The target is a phage tail assembly protein from Methylobacterium.

Target sequence: MPTVTLKKPIILGERQFAVIDIDEPTLGGIAAHEVSLASTGSETAALMAMLAAETGWPMDAVRKIKASEMEALAEILLPFAKGDPSGESGEASPPMSPIS

Starting binder sequence: SEEMERLVDEALDILIEIAERGLSKEIRKRILKAFEENSGGLSFIKWAVGMLIEALKEKDYETARDVIEDVAEEGVDLEGVIKKLKEI

Structure prediction before any mutation:
Amino acid sequence: MPTVTLKKPIILGERQFAVIDIDEPTLGGIAAHEVSLASTGSETAALMAMLAAETGWPMDAVRKIKASEMEALAEILLPFAKGDPSGESGEASPPMSPIS
Amino acid sequence: SEEMERLVDEALDILIEIAERGLSKEIRKRILKAFEENSGGLSFIKWAVGMLIEALKEKDYETARDVIEDVAEEGVDLEGVIKKLKEI
Repeated sequence: MPTVTLKKPIILGERQFAVIDIDEPTLGGIAAHEVSLASTGSETAALMAMLAAETGWPMDAVRKIKASEMEALAEILLPFAKGDPSGESGEASPPMSPIS
Repeated sequence: SEEMERLVDEALDILIEIAERGLSKEIRKRILKAFEENSGGLSFIKWAVGMLIEALKEKDYETARDVIEDVAEEGVDLEGVIKKLKEI
């Protein structure tokens, strides 16, 4: 089971955010990714939207995840969002750039 | 170090000015290129720039500054980045 523990916990007021358990993404998380990607053109925004949906973390916390840890999360999550689109979904895959 | 902090703050100031003009798809590509060309092949640089751009869109300059500082600590040449950003 992939669990990512942040090297430095993110602190928002009295709340701490340190552990991401991304065992298996839900359709809600995959949809959040697709909606965000379509609206922003940004894979980074889409991954952050997916993370917020899957973790229940506020977006303010997700934005504070370090880029090196975001890379690790991307390696775990993006196969579910990109490598396995539903069979009837349009195949118009955008470029695989985090900034696109 | 004091030099790194100055470079981080200068890069941030330039990026804020760029963002105030609009972060079109073309502008975002030019920002990415500026960092990539000065990163020495850092594997997560594309994610870092993506997060930087999202922080700028939200006017979260604390987060934007942290991203710039983090990549600089990993070896990104901020003098080179600043030079390229000024061309935008």

All structures and all effects of sequence changes described here were predicted computationally, not measured.

## Step 1: F44Q and M51R

The starting design served as the template. Its loop residue F44 lay against target A67, S68 and E71, and M51 on helix 3 against target T44, A67 and M70. Predicted binding was far weaker after F44Q and M51R, and the complex could not be modelled reliably. Losing nonpolar contact at either position may have been responsible.

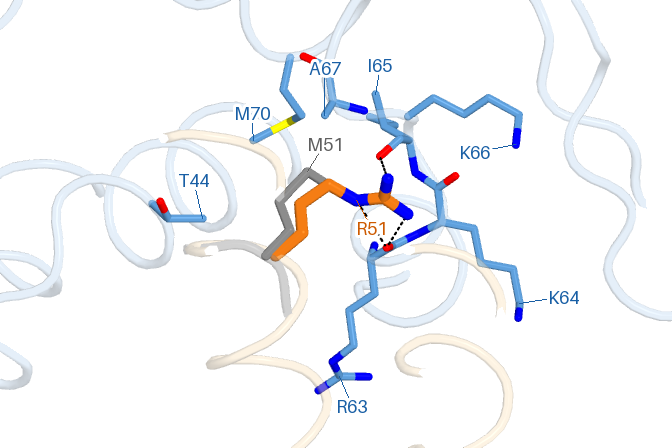
M51R near target T44, A67 and M70, with the old side chain gray, the new one orange and target residues blue. Only one of the repeated predictions is pictured each time, with dashes for its possible hydrogen bonds; the text counts only contacts that most of the models share.

## Step 2: A48V

Binder A48, on helix 3, only grazed target A67. A48V was predicted to diminish binding severely, leaving no dependable binding arrangement. There was probably too little room for a branched side chain.

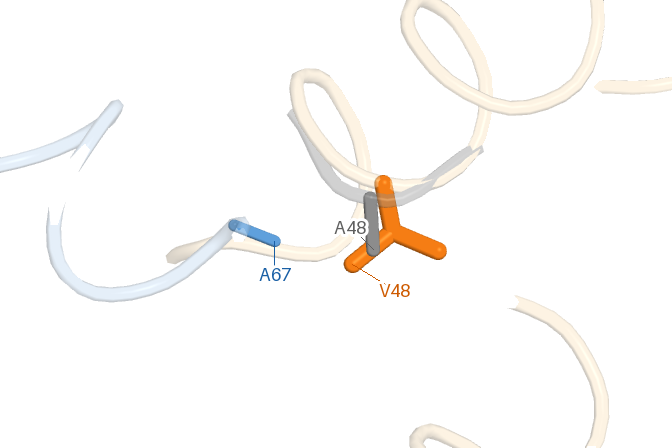
A48V beside target A67.

## Step 3: V49L and E62I

Binder V49 on helix 3 had no consistent target contact, and E62 on helix 4 brushed target K64. With V49L and E62I, predicted binding weakened. Neither position gained contacts, but binder E54 lost its hydrogen bond to target S42, suggesting an indirect disturbance.

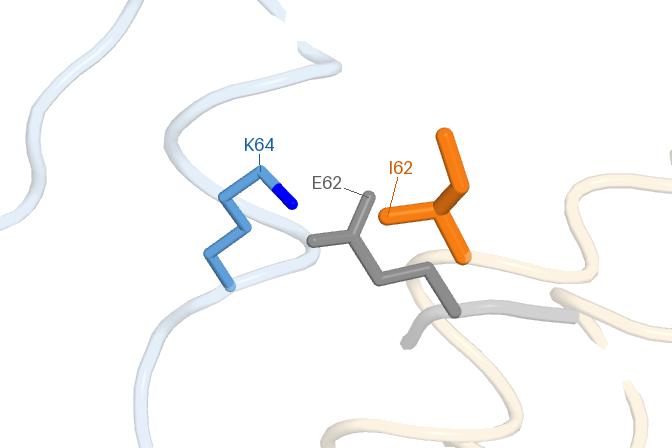
E62I beside target K64.

## Step 4: T63L

On helix 4, binder T63 made only glancing contact with target R63 and K64. T63L was predicted to boost binding and became the template. Leucine settled against both residues, probably exploiting the hydrocarbon stems of these charged side chains. Binder D70 also gained packing against target K66.

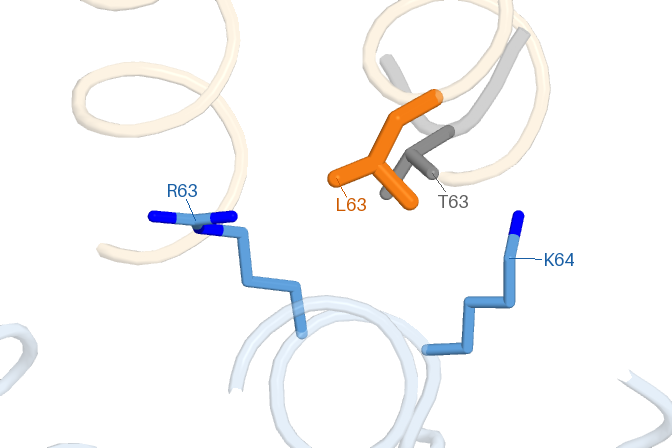
T63L with target R63 and K64.

## Step 5: V67I

Binder V67, on helix 4, made no persistent contact with the target. Predicted binding was stronger with V67I, which was carried forward. Isoleucine also stayed off the interface, but binder W47 gained contact with target M70, and binder M51 and E58 with target R63, while contacts with the target's C-terminal tail were lost. The larger side chain may have subtly repositioned the binder's helices.

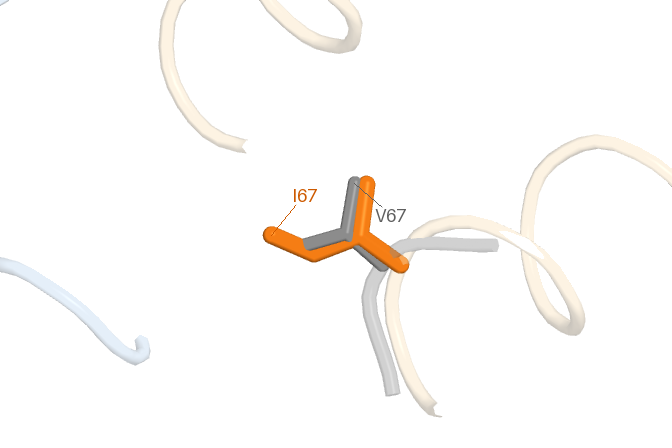
V67I, with no target residue close enough to be drawn.

## Step 6: E17K and F44H

Binder E17 on helix 1 lay outside the interface, whereas F44 touched target A67, S68 and E71. Together, E17K and F44H were predicted to boost binding, and both entered the template. Lysine made no lasting contact, and histidine kept the same partners as phenylalanine. A polar ring might better suit the serine and glutamate, though this step could not separate the edits.

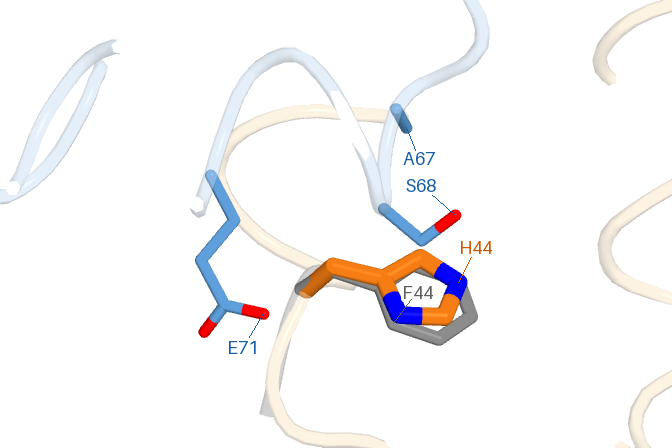
F44H with target A67, S68 and E71, the old binder laid onto the new pose.

## Step 7: E54Q and E58D

On helix 3, binder E54 hydrogen-bonded to target S42 and touched target A45 and M48, while binder E58 lay along target R63 in a salt bridge. E54Q with E58D gave much weaker predicted binding. Glutamine kept its contacts, and the shorter aspartate kept the salt bridge but lost the packing. That loss, or the missing charge at 54, may have mattered, although the contacts changed little for so large an effect.

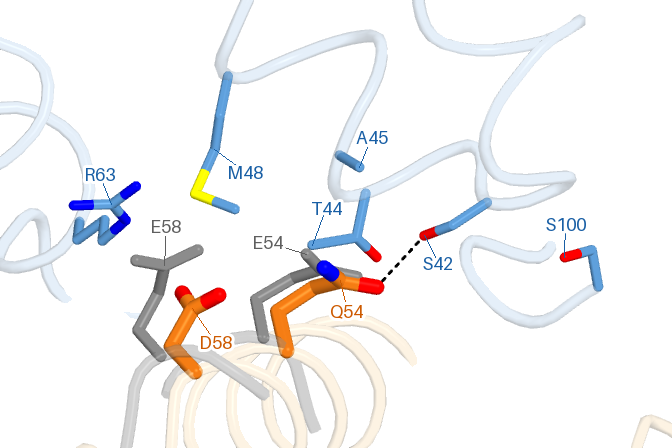
E54Q and E58D near target S42, A45, M48 and R63.

## Step 8: R28Y and E58R

Binder R28 on helix 2 skimmed target T40 and G41, and E58 paired with target R63. R28Y and E58R were predicted to diminish binding. The binder shifted, and tyrosine found no stable partner. The new arginine still touched target R63, so repulsion between like charges was a likely cause.

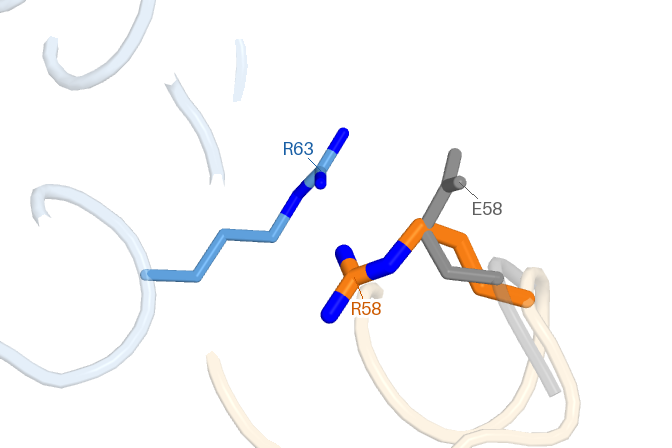
E58R beside target R63.

## Step 9: H44V and K46N

Binder H44 rested against target A67, S68 and E71, while K46 on helix 3 had no regular partner. Predicted binding fell steeply with H44V and K46N, and the binder's placement became uncertain. Valine may have been unable to cover the ring's footprint, though a contribution from K46N could not be excluded.

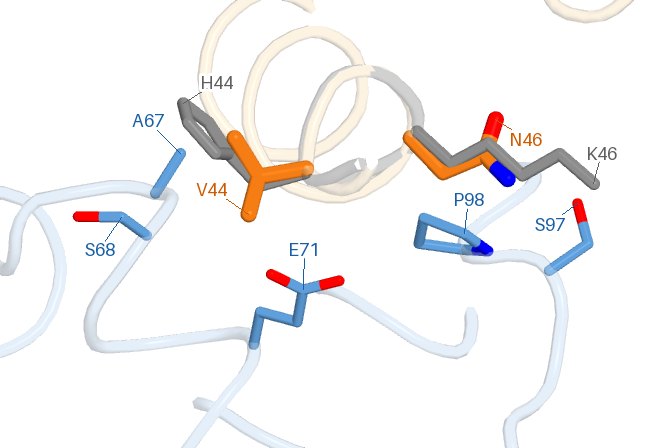
H44V and K46N near target A67, S68, E71, S97 and P98, the variant laid onto the earlier design's pose.

## Step 10: S43P and L63F

The binder's loop residue S43 hydrogen-bonded to target E71, and L63 lay against target R63 and K64. Combining S43P with L63F was predicted to diminish binding greatly, and no reliable complex emerged. Proline lacks the hydroxyl and constrains the backbone, while phenylalanine is bulkier than leucine, so either could have been at fault.

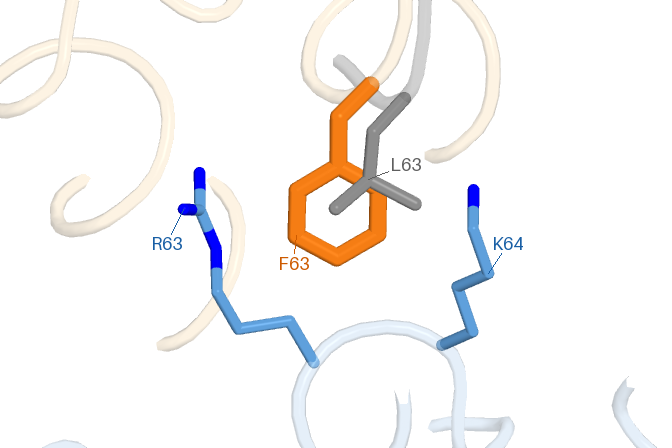
L63F with target R63 and K64.

## Step 11: R28E and H44F

Binder R28 lightly touched target T40 and G41, and H44 met target A67, S68 and E71. R28E, together with the reversion H44F, left predicted binding weaker. Glutamate made no sustained contact, and phenylalanine kept the histidine's partners, although the binder moved. The result was compatible with a preference for the polar ring, but did not isolate it.

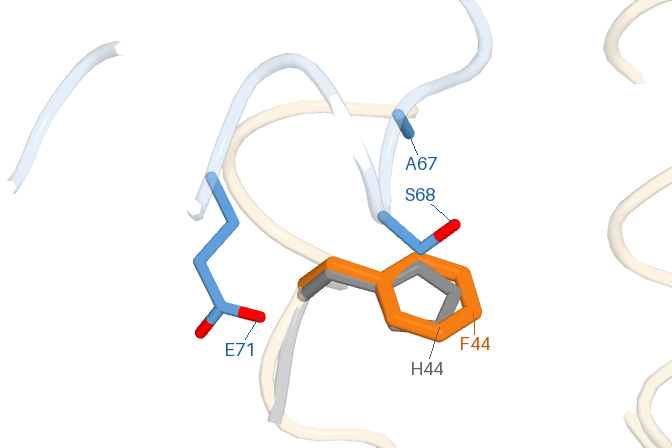
H44F with target A67, S68 and E71.

## Step 12: L63M

Binder L63 contacted both R63 and K64 of the target. Under L63M, predicted binding was far weaker. Methionine retained only target K64, and the salt bridge from binder E58 to target R63 disappeared. Leucine's branched shape may have helped hold that arginine in place.

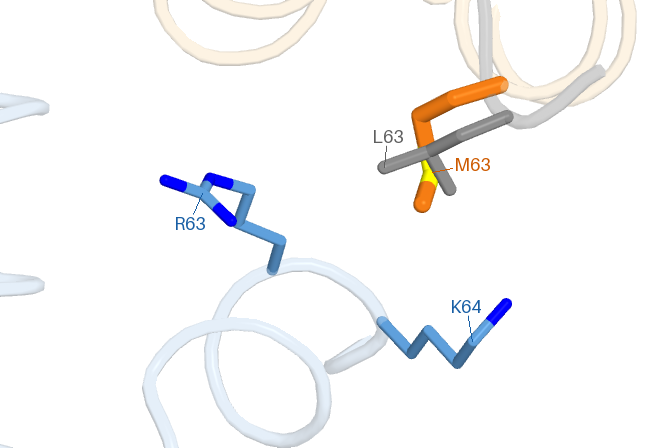
L63M with target R63 and K64.

## Step 13: R28E

R28E was next made alone, replacing the binder arginine that grazed target T40 and G41. Predicted binding was essentially unchanged, and the template was retained. Glutamate did not engage the target, but binder K25 gained a hydrogen bond to the backbone of target T40 and contact with target G41. This pointed to H44F as the likelier cause of the decline in step 11.

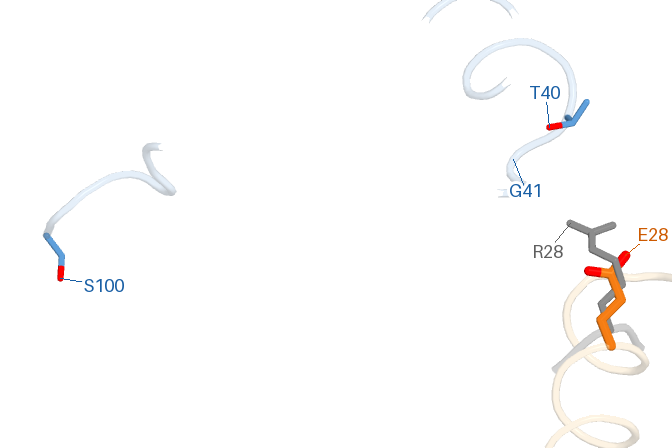
R28E near target T40, G41 and S100.

## Step 14: W47F

Binder W47, on helix 3, spanned target E43, T44, L47, M70, E71, A74 and L78. W47F was predicted to diminish binding sharply. Phenylalanine lost target E43, T44 and L78, the binder shifted, and the hydrogen bond from binder E54 to target S42 broke. The smaller ring apparently could not bridge the target helices as tryptophan did.

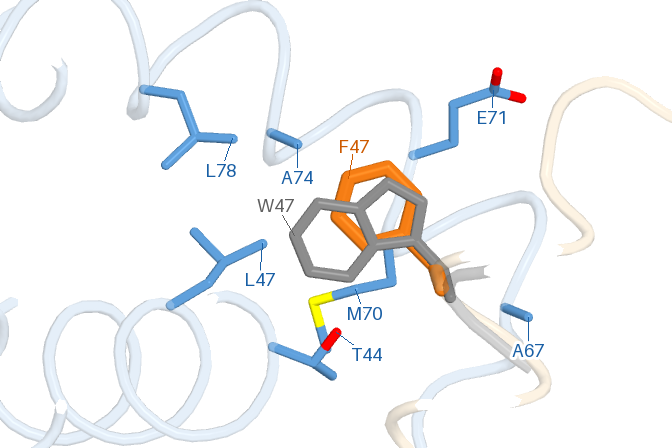
W47F among target T44, L47, M70, E71, A74 and L78.

## Step 15: W47E and E54S

Binder W47 covered that broad, partly hydrophobic patch, and E54 engaged target S42, A45 and M48. Much weaker binding was predicted for W47E with E54S. In the shifted complex, the new glutamate touched only target M70 and the like-charged E71, while serine lost the hydrogen bond and merely brushed target M48 and R63. Lost packing and repulsion probably both contributed.

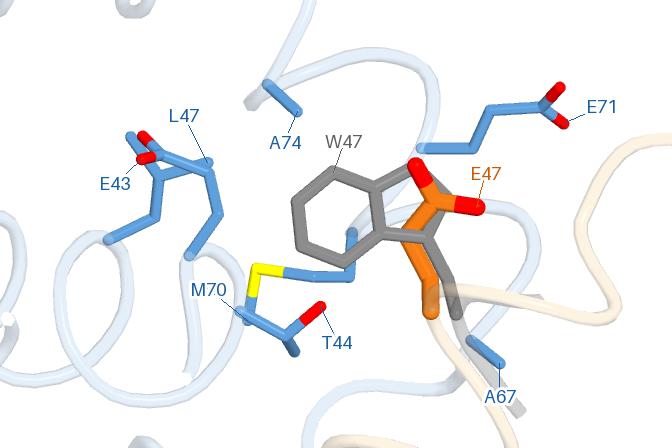
W47E near target L47, M70, E71 and A74.

## Step 16: K46Y and W47M

Binder K46 had no consistent partner, whereas W47 reached from target E43 to L78. The pair K46Y and W47M was predicted to diminish binding. Tyrosine added no lasting contact, methionine covered only target L47, A67, M70 and E71, and binder S43 lost its hydrogen bond to target E71. Hydrophobicity without tryptophan's breadth again seemed insufficient.

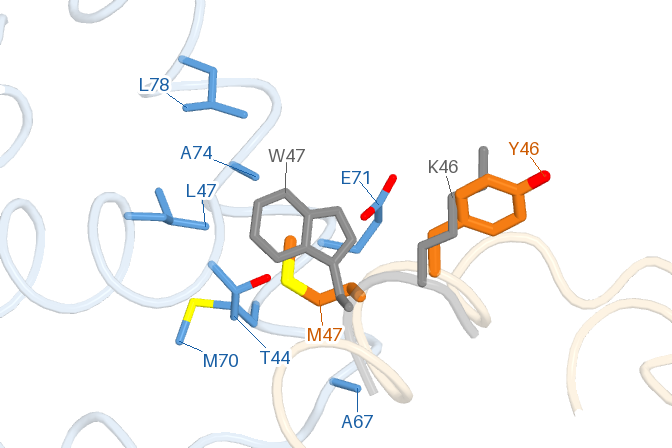
W47M and K46Y with target L47, A67, M70 and E71.

## Step 17: M51F

Binder M51 sat among target T44, R63, A67 and M70. Predicted binding was considerably weaker with M51F. Phenylalanine reached target M48 and I65 but lost A67, while binder H44 and W47 lost target E71, and W47 also lost target E43. The rigid ring probably displaced neighbours that flexible methionine had accommodated.

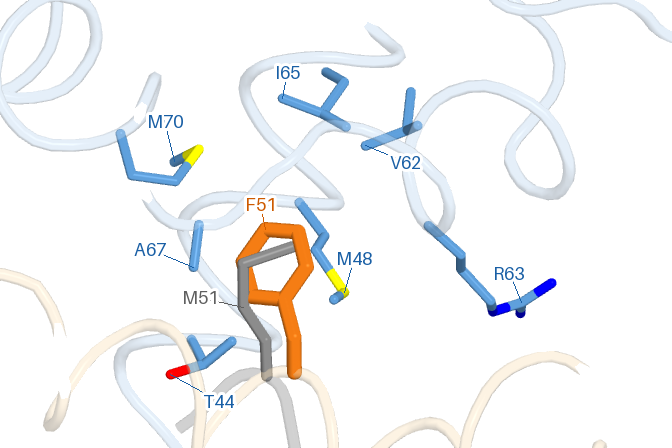
M51F among target T44, M48, R63, I65 and M70.

## Step 18: L63K

Binder L63 leaned against the side chains of target R63 and K64. L63K was predicted to diminish binding substantially. Lysine hydrogen-bonded to the backbone of target R63 but lost the packing, and its positive charge was probably ill suited to these basic neighbours.

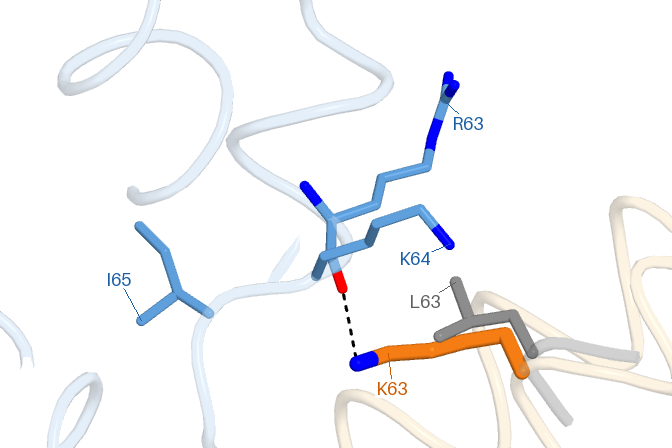
L63K with target R63, K64 and I65.

## The best design and the target's preferences

The best design came from step 6 and carried E17K, F44H, T63L and V67I. Its interface was modelled with confidence, and its predicted binding was far stronger than that of the starting design.

Final binder sequence: SEEMERLVDEALDILIKIAERGLSKEIRKRILKAFEENSGGLSHIKWAVGMLIEALKEKDYELARDIIEDVAEEGVDLEGVIKKLKEI

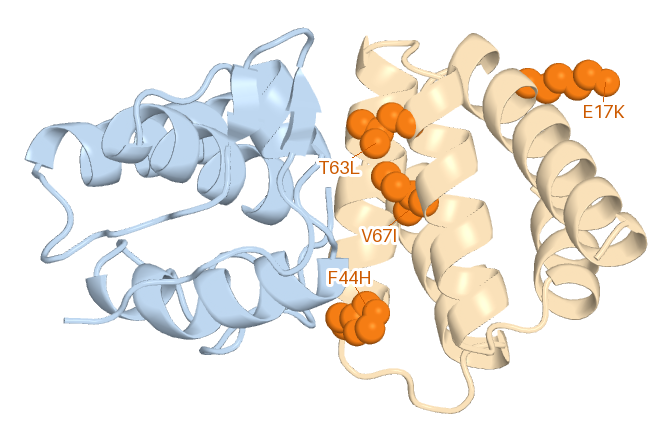
The final complex, with the target pale blue, the binder pale orange and side chains that differ from the start as orange spheres.

The predictions favored a nonpolar centre on binder helix 3: tryptophan at 47 to span the patch around target L47, M70 and L78, flexible methionine at 51, and small alanine at 48. Beside target A67, S68 and E71, they favored a ring at binder 44, probably histidine over phenylalanine. On helix 4, leucine at 63 best suited target R63 and K64, and isoleucine at 67 appeared to help indirectly.

Polar contacts surrounded this centre, pairing binder S43 with target E71, binder E54 with target S42, binder E58 with target R63, and binder D70 with target K66. These were best preserved, although none was tested alone. The predictions argued against smaller side chains at binder 47, added bulk at 48 or 51, methionine at 63, and like charges facing target R63, K64 or E71.